# Side-chain swaps in a nanobody against a Saganbacteria nucleotidyltransferase family protein

A surface that mixes charged side chains, aliphatic groups and exposed loop backbone poses a chemical problem: a binder must cover the nonpolar parts while compensating the polar ones for the water they lose. The site studied here, on a nucleotidyltransferase family protein from Saganbacteria, was such a surface.

Target sequence: MIMLWKWKKGEENYYEEIFNELEKNKVDYLLIGGLAVALYGIPRVTGDLDLMLNMEPQNLEKFIKVMKKMGFKPKAPVNPEDLADAKKREDWIKTKNMKVFSFQHPNNSYVLIDVMIDNPLNYQEAAEDKKLISCWGTKIYLIPKKLLIKMKKLAGRQQDLSDIEALLKSEEE

Starting nanobody: QVQLQESGGGLVQAGGSLRLSCAASGSLSSNNVVGWYRQAPGKQREFVAISGPRSTLSAGSVKGRFTISRDNAKNTVYLQMNSLEPEDTAVYYCNVFKGLVDYWGQGTQVTVSA

Co-folded model of the target and the binder:
């Protein structure tokens, strides 16, 4: 399972480096989306990192520091610090129906780092039962499986329903 | 708060058909996710079918035989079960996901005799 999303030969291991930096800087996050499904043992091809962050200002500052250190830049024409500005996030949600704030690396665009900014789930409640995985010499924090299922229900696309079926079967273990 | 009441279960011979209904006490919209699950004696509850905002899916074991549908105007969810097999014997539960909460019915027994 883990081998299905290892980097291609000749490319850096983005996941390992990103999670190492998040851990080193004590960024408070939950991994969600397709990679979270894969780490629950369900075969998936995925390139993006989808994150749910603690949206407290000091945590966002830590996250932004990591993004800047690693050379990631906002996909939109804004400053990285704008992610930490609650009024700007509110404006993007209301005027542009923006659900995620994306970072990309100019030299390697295989991985987008998507941060949810319009999320109906409460971060503190979601983090109470977060799943810790030790991988690549670092810790990776996953959203609880039951909440991942809820997120998939909200999205409701065909792949999301397929993910729900697979996640429900893995609960039987 | 949504309350769910299943009906339409019973005893049926293999090869037969049943239609389960689930009446919801609150309003349903196309954004609500609805589903059917079942639990056979001694087994854990398993997924049968789900209807999301844009698509539906039936479990592989019932694909082609069971069809989920809904009538939002009547706040009712249906499960059409055709070509029933003894292995389909279980208590069938209706599920509605609304407001980030899963609501469950009390279940209706379906028994398929050889």
């Amino acid at each position: 399972m883990i081998m299905l999303w290892k980097w291609k030969k000749g490319e850096e291991n983005y996941y390992e480096e990103i999670f190492n930096e998040l851990e080193k800087n004590k960024v408070d996050y939950l991994l969600i989306g397709g990679l979270a499904v894969a780490l629950y043992g369900i075969p998936r091809v995925t390139g993006d990192l989808d994150l749910m962050l603690n949206m407290e200002p000091q945590n966002l500052e830590k996250f932004i520091k990591v993004m800047k250190k690693m050379g990631f830049k906002p996909k939109a024409p804004v400053n990285p610090e704008d992610l930490a500005d609650a009024k700007k996030r509110e404006d993007w949600i209301k005027t542009k129906n923006m659900k995620v704030f994306s970072f990309q690396h100019p030299n390697n665009s295989y991985v987008l780092i998507d941060v949810m900014i319009d999320n109906p789930l409460n971060y503190q409640e979601a983090a109470e039962d977060k799943k810790l995985i030790s991988c690549w010499g670092t810790k990776i924090y996953l959203i609880p499986k039951k909440l991942l299922i809820k997120m998939k229900k909200l999205a409701g696309r065909q792949q999301d329903l397929s993910d729900i079926e697979a996640l429900l079967k893995s609960e039987e273990e | 708060q949504v309350q769910l009441q299943e009906s339409g279960g019973g005893l049926v011979q293999a090869g037969g058909s049943l239609r389960l209904s689930c009446a919801a006490s609150g309003s349903l919209s196309s954004n609500n996710v609805v589903g059917w699950y079942r639990q056979a004696p001694g087994k854990q509850r398993e997924f049968v079918a789900i209807s999301g905002p844009r698509s539906t899916l039936s479990a592989g074991s019932v694909k082609g035989r069971f069809t989920i549908s809904r009538d939002n105007a009547k706040n009712t969810v249906y499960l059409q079960m055709n070509s029933l097999e003894p292995e389909d014997t279980a208590v069938y539960y209706c599920n509605v996901f609304k407001g980030l909460v899963d609501y469950w019915g009390q279940g209706t027994q379906v028994t398929v005799s050889a």

All structures and binding outcomes were predicted by computer, and none was measured. Numbering is sequential along each chain rather than by an antibody scheme, and every residue numbered 120 or above belongs to the target.

In the starting model, the nanobody's CDR3 met target Pro120, Leu121, Lys150, Lys153 and Leu154, while Val33 of CDR1 also touched Lys153. CDR2 ran along the target from Ala155 to Glu165, and framework residues covered Glu165 and Leu168. Each step was made on the best design so far and compared with it.

## Asn95 to Glu

Swapping Asn95 to Glu in CDR3 was predicted to strengthen binding. The asparagine had only grazed target Lys153, whereas the glutamate formed a salt bridge with it, and this charge pairing probably explained the gain. Binder Pro53 also settled against target Gly156. Glu95 was carried forward.

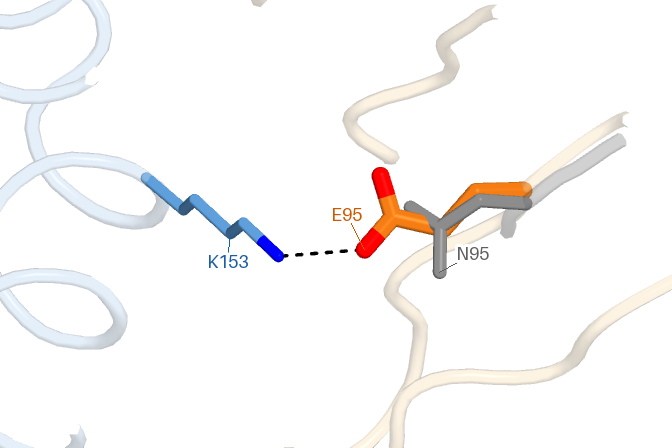
Asn95 to Glu beside target Lys153, with the old side chain in gray, the new one in orange and the target in blue. Throughout, dashed lines are the polar contacts of just the one model drawn; the text counts only contacts that most of the models share.

## Ile50 to Thr

With Ile50 to Thr in CDR2, predicted affinity was far lower. The isoleucine had rested against Leu161 and Ile164 on a target helix, but the variant could not be placed reliably. Threonine is smaller and carries a hydroxyl, so it probably covered this hydrophobic patch poorly. Ile50 stayed.

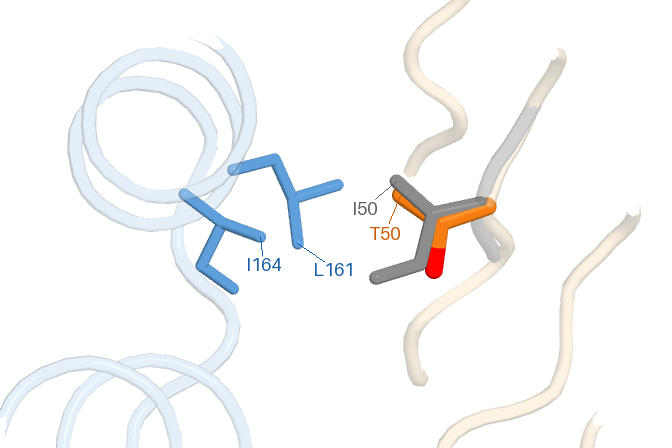
Ile50 to Thr, overlaid on the earlier pose, with target Leu161 and Ile164.

## Pro53 to Ser

Changing Pro53 to Ser in CDR2 left predicted affinity about the same. Proline had lain against target Gly156, and serine only brushed Ala155 and Gly156, suggesting that the proline contact had contributed little. The swap was not kept.

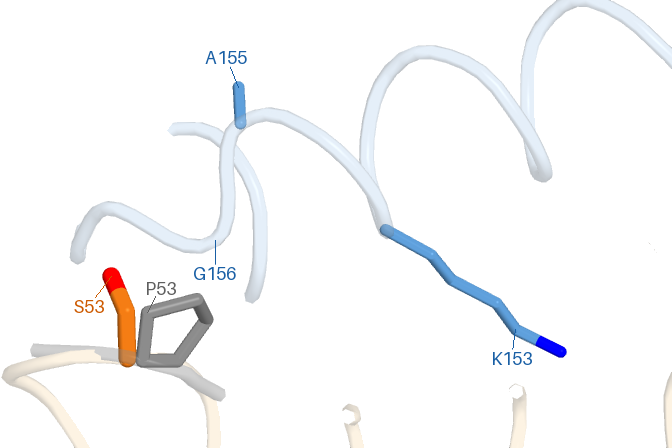
Pro53 to Ser near target Lys153, Ala155 and Gly156.

## Pro53 to His

At the same position, Pro53 to His gave higher predicted affinity. Where proline had simply touched target Gly156, histidine packed against Ala155 and Gly156, hydrogen-bonded to the Ala155 backbone and made a main-chain hydrogen bond with Gly156. A larger polar side chain apparently engaged this loop as serine could not. Although binder Gly60 lost its backbone hydrogen bond to target Glu165, His53 was carried forward.

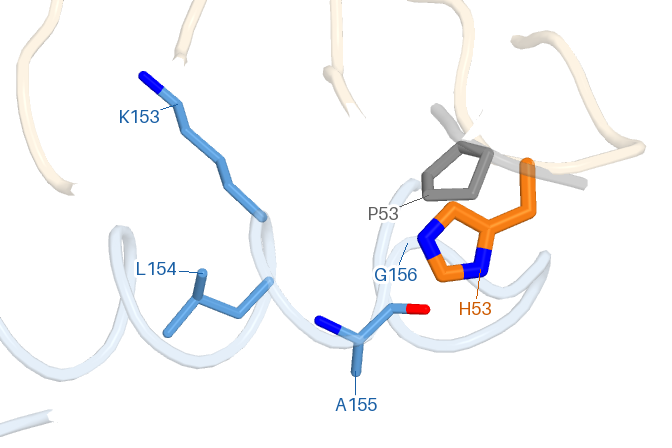
Pro53 to His alongside target Lys153, Leu154, Ala155 and Gly156.

## Val33 to Asp, Leu57 to Lys and Leu100 to Thr

Together, Val33 to Asp, Leu57 to Lys and Leu100 to Thr were predicted to weaken binding greatly. Val33 had contacted target Lys153, Leu57 had covered Leu161 and Glu165, and Leu100 had sat among Pro120, Leu121 and Leu154. The variant had no dependable bound arrangement and was dropped. Lost nonpolar packing across the three CDRs was a plausible cause, but no single swap could be blamed.

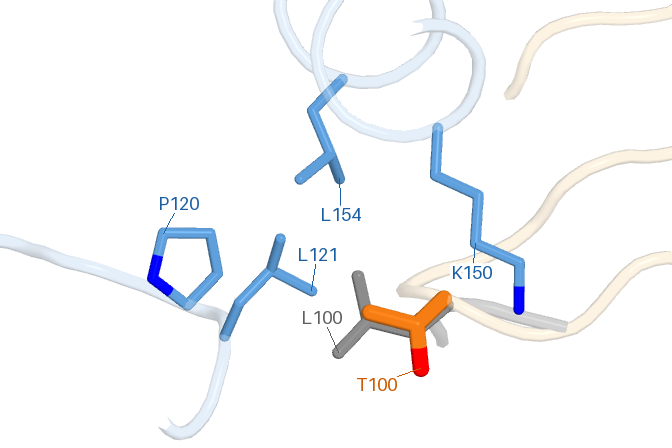
Leu100 to Thr, overlaid on the earlier pose, with target Pro120, Leu121, Lys150 and Leu154.

## Arg54 to Gly, Thr56 to Ser and Leu57 to His

The CDR2 swaps Arg54 to Gly, Thr56 to Ser and Leu57 to His were jointly predicted to strengthen binding. By this stage Arg54 had no stable target contact, and glycine made none either. Thr56 had only skimmed target Leu161, whereas the Ser56 backbone hydrogen-bonded to Gln158. His57 preserved leucine's packing against Leu161 and Glu165, reached Ser162 and hydrogen-bonded to Glu165.

Nearby, binder His53 gained a hydrogen bond to the target's Lys153 backbone and lost those to Ala155 and Gly156. A ring that both packs and hydrogen-bonds may have suited position 57, although its effect was not isolated. All three swaps were carried forward.

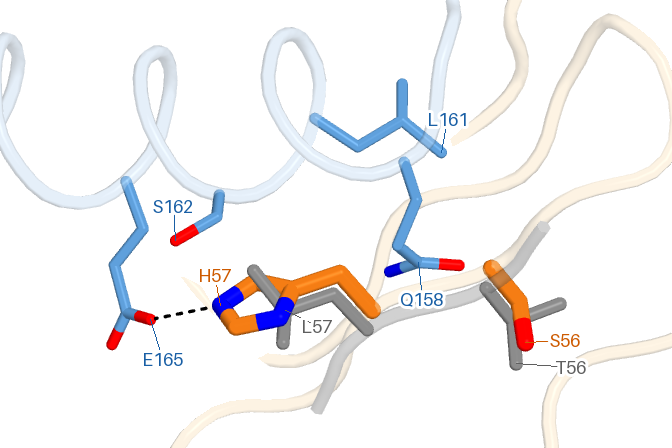
Leu57 to His and Thr56 to Ser with target Gln158, Leu161, Ser162 and Glu165.

## Gly52 to Glu

Predicted affinity was much lower after Gly52 to Glu in CDR2. Glycine had made glancing contact with target Gly156 and Leu161, and glutamate added only faint contacts with Lys153 through Ala155. Meanwhile, neighbouring His53 lost its hydrogen bonds to the Lys153 and Leu154 backbone and its packing against Ala155. The added bulk or charge probably displaced it, and Gly52 was retained.

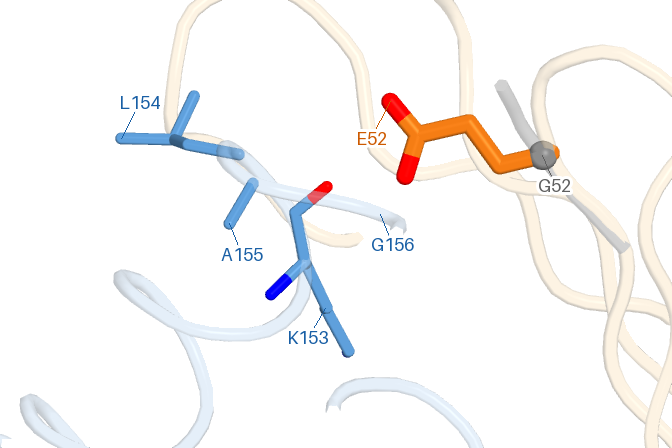
Gly52 to Glu facing target Lys153, Leu154, Ala155 and Gly156.

## Asp102 to Glu

Lengthening Asp102 to Glu in CDR3 made little difference to predicted binding. Glutamate kept the salt bridge to target Lys153 and also paired with Lys150. However, binder Leu100 lost contact with Pro120, and His53 exchanged its hydrogen bonds to the Lys153 and Leu154 backbone for bonding to Ala155. Gains and losses may have cancelled, and Asp102 remained.

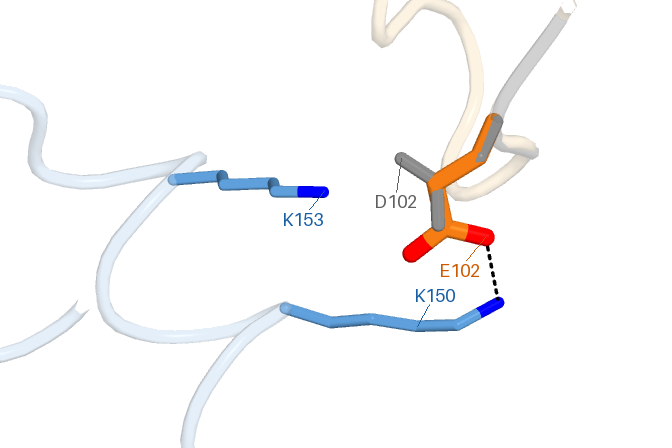
Asp102 to Glu with target Lys150 and Lys153.

## Glu95 to Arg

The charge reversal Glu95 to Arg was predicted to weaken binding severely. It removed the acid that had paired with target Lys153, and no trustworthy pose emerged. Repulsion between arginine and lysine was a likely cause, consistent with the predicted preference here for acidic over neutral over basic. Glu95 was kept.

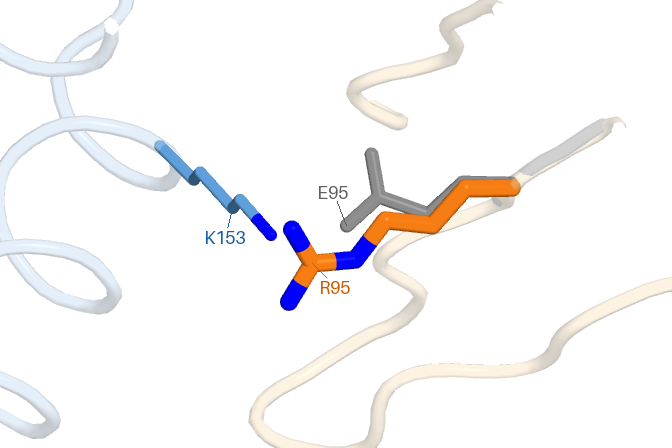
Glu95 to Arg, overlaid on the earlier pose, beside target Lys153.

## Ser56 to Met

Predicted affinity was essentially unchanged by Ser56 to Met in CDR2. Both residues hydrogen-bonded to target Gln158 through their own backbone, which probably explained why the side chain mattered little. The best design so far kept serine.

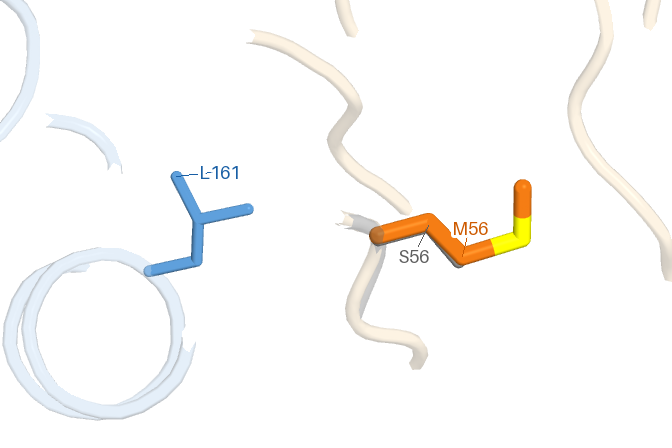
Ser56 to Met near target Leu161.

## Ser55 to Thr, Ser56 to Leu and Phe97 to Glu

Combining Ser55 to Thr, Ser56 to Leu and Phe97 to Glu gave far lower predicted affinity. Thr55 traded serine's contact with target Gln158 for a hydrogen bond to the Gly156 backbone, while Leu56 kept the main-chain bond to Gln158. In CDR3, Phe97 had lain across Lys150, Lys153 and Leu154. Glutamate formed salt bridges with the lysines but no longer covered Leu154.

Among other shifts, binder Tyr37 lost target Leu168, and Ile50 moved from Ile164 to Lys153. The new charge pairs may not have repaid the lost nonpolar packing, but the swaps were not separated. None was kept.

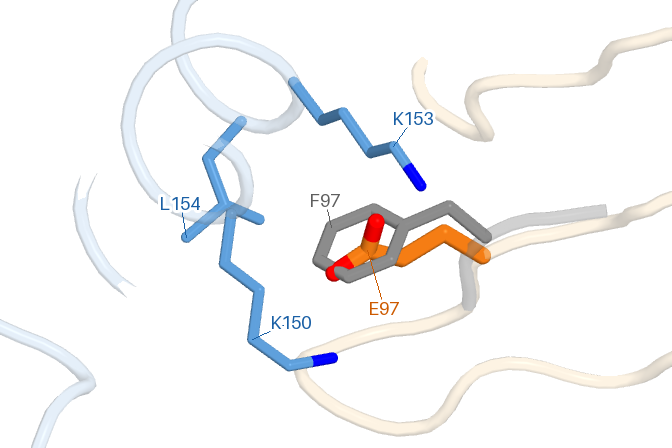
Phe97 to Glu with target Lys150, Lys153 and Leu154.

## Leu100 to Phe

Swapping Leu100 to Phe in CDR3 had no clear effect on predicted binding. The ring still covered target Pro120 and Leu121 and leaned on Lys150 in place of Leu154, while the backbone hydrogen bond to Lys150 persisted. This patch seemed to accept a larger hydrophobic group without rewarding it, and Leu100 stayed.

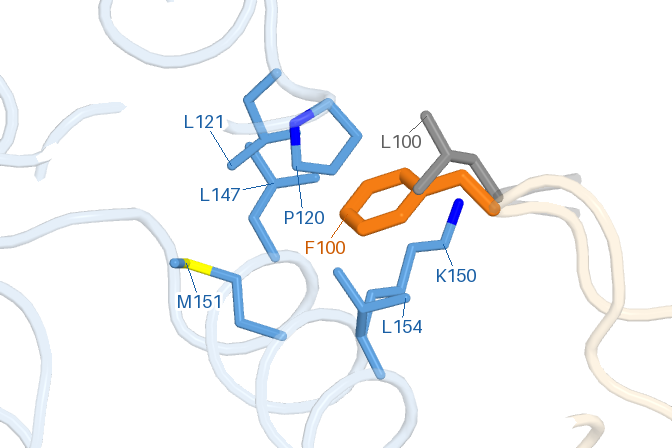
Leu100 to Phe among target Pro120, Leu121, Leu147, Lys150, Met151 and Leu154.

## Ile50 to Val, Gly52 to Leu and Ser56 to Gly

The set of Ile50 to Val, Gly52 to Leu and Ser56 to Gly was predicted to weaken binding sharply. No convincing complex was obtained, so new contacts could not be read. Leucine may have crowded the space by target Gly156 and Leu161, as suspected for glutamate at position 52. Valine could also have reduced packing against Leu161 and Ile164, and glycine could have loosened CDR2. The set was discarded.

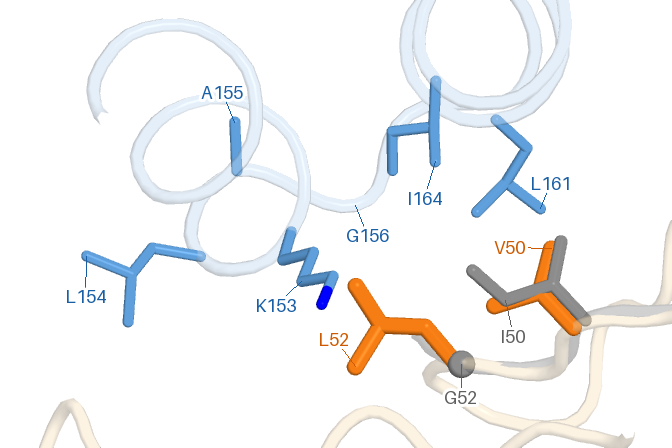
Gly52 to Leu and Ile50 to Val with target Lys153 through Gly156, Leu161 and Ile164.

## Leu100 to Met

With Leu100 to Met, predicted affinity held roughly level. Methionine maintained the packing against target Pro120 and Leu121 and the backbone hydrogen bond to Lys150, but gave up Leu154. As with phenylalanine, that last contact appeared dispensable at this position. Leucine was retained.

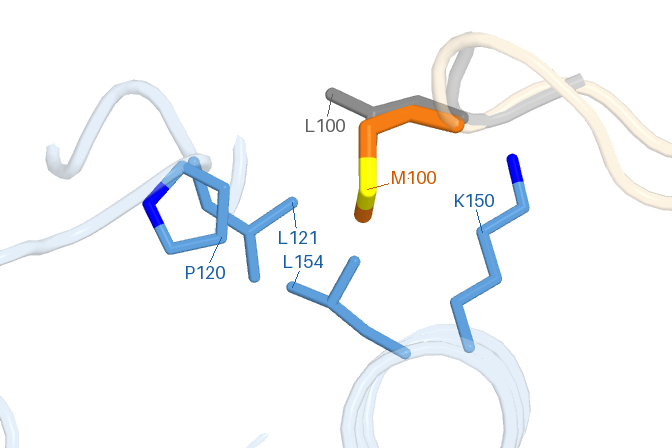
Leu100 to Met with target Pro120, Leu121, Lys150 and Leu154.

## Ser55 to Asn, His57 to Trp and Phe97 to Glu

A step combining Ser55 to Asn, His57 to Trp and Phe97 to Glu lowered predicted affinity greatly. Asn55 hydrogen-bonded to the target's Gly156 backbone instead of touching Gln158, and Trp57 reproduced the histidine's contacts. Glu97 again paired with Lys150 and Lys153 at the expense of Leu154, which binder Leu100 also released. Its presence in both unfavorable combinations made Glu97 the leading suspect, though position 55 changed each time too. The swaps were not adopted.

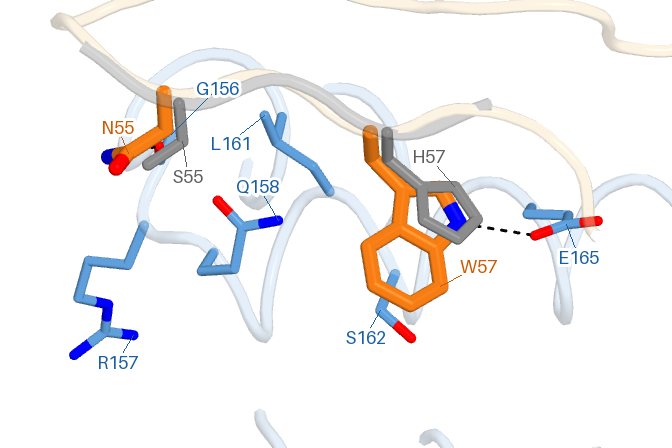
His57 to Trp and Ser55 to Asn with target Gly156 through Gln158, Leu161, Ser162 and Glu165.

## Phe97 to Trp

On its own, Phe97 to Trp was predicted to make binding much weaker. Tryptophan still touched target Lys150 and Lys153 but missed Leu154. Binder Leu100 also came away from Pro120 and Leu121, and His53 lost its hydrogen bond to the Lys153 backbone. The larger ring probably disturbed the surrounding fit, so aromatic character alone seemed insufficient. Phe97 remained.

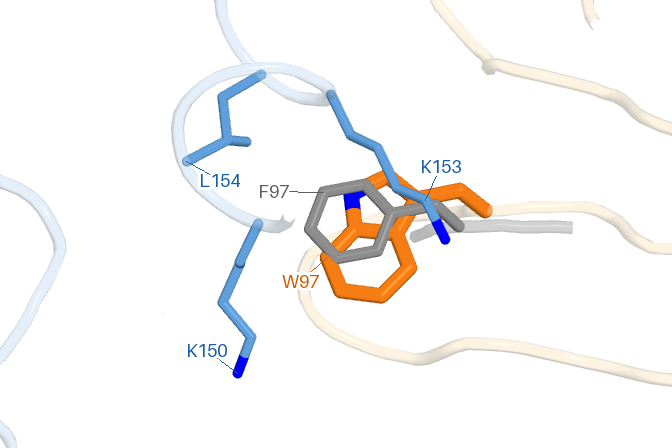
Phe97 to Trp against target Lys150, Lys153 and Leu154.

## Ser58 to Val

Ser58 to Val in CDR2 was about neutral for predicted binding. Either side chain only brushed target Glu165, suggesting a peripheral position. The swap was not carried forward.

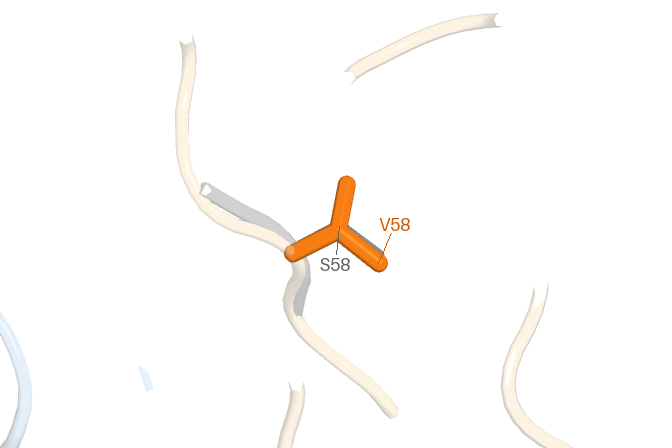
Ser58 to Val, with no target residue close enough to be drawn.

## His53 to Asn

After His53 to Asn, predicted affinity was similar to that of the best design so far. Histidine had hydrogen-bonded to the target backbone at Lys153 and Leu154 and packed against Ala155 and Gly156, whereas asparagine bonded to the Ala155 backbone. Reaching the main chain, which serine had not done, may have mattered more than the exact partner. His53 was kept.

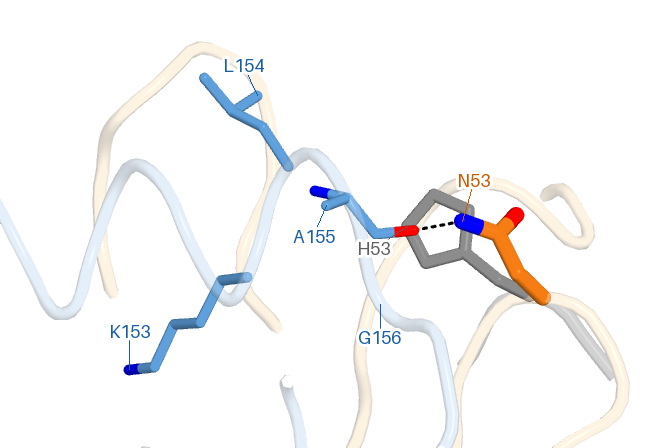
His53 to Asn alongside target Lys153, Leu154, Ala155 and Gly156.

## The resulting design

The best design overall carried Asn95 to Glu, Pro53 to His, Arg54 to Gly, Thr56 to Ser and Leu57 to His. Its predicted affinity was far higher than that of the starting nanobody, and its interface was modelled with confidence.

Final sequence: QVQLQESGGGLVQAGGSLRLSCAASGSLSSNNVVGWYRQAPGKQREFVAISGHGSSHSAGSVKGRFTISRDNAKNTVYLQMNSLEPEDTAVYYCEVFKGLVDYWGQGTQVTVSA

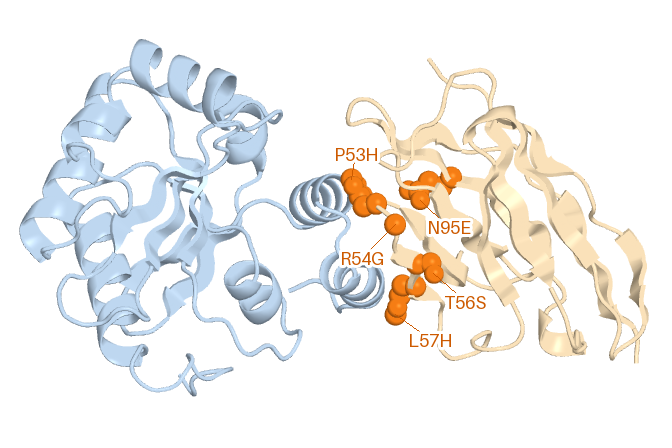
The whole final complex, with the target in pale blue, the binder in pale orange and side chains that differ from the start as orange spheres.

## What this target wants from a binder

The predictions favored acidic side chains around target Lys153, supplied by binder Glu95 and by Asp or Glu at 102, together with closely fitted nonpolar packing. Binder Ile50 covered target Leu161 and Ile164, and Phe97 spanned Lys150, Lys153 and Leu154. Position 100 accepted Leu, Phe or Met against Pro120 and Leu121. Binder Val33, Tyr37 and Phe47 added packing but were never varied alone.

In CDR2, the predictions favored glycine at 52 and a side chain at 53 able to hydrogen-bond to the target backbone, such as His or Asn. Histidine at 57 combined packing with a hydrogen bond to target Glu165, although its support came from a joint swap. Positions 56 and 58 tolerated the single swaps tried.

The predictions disfavored a positive charge at 95, a smaller polar residue at 50, a bulky side chain at 52, and tryptophan or probably glutamate at 97. Making positions 33, 57 and 100 polar together was also unfavorable. Added salt bridges did not by themselves ensure higher predicted affinity: the one that helped replaced a marginal contact and left the hydrophobic packing intact.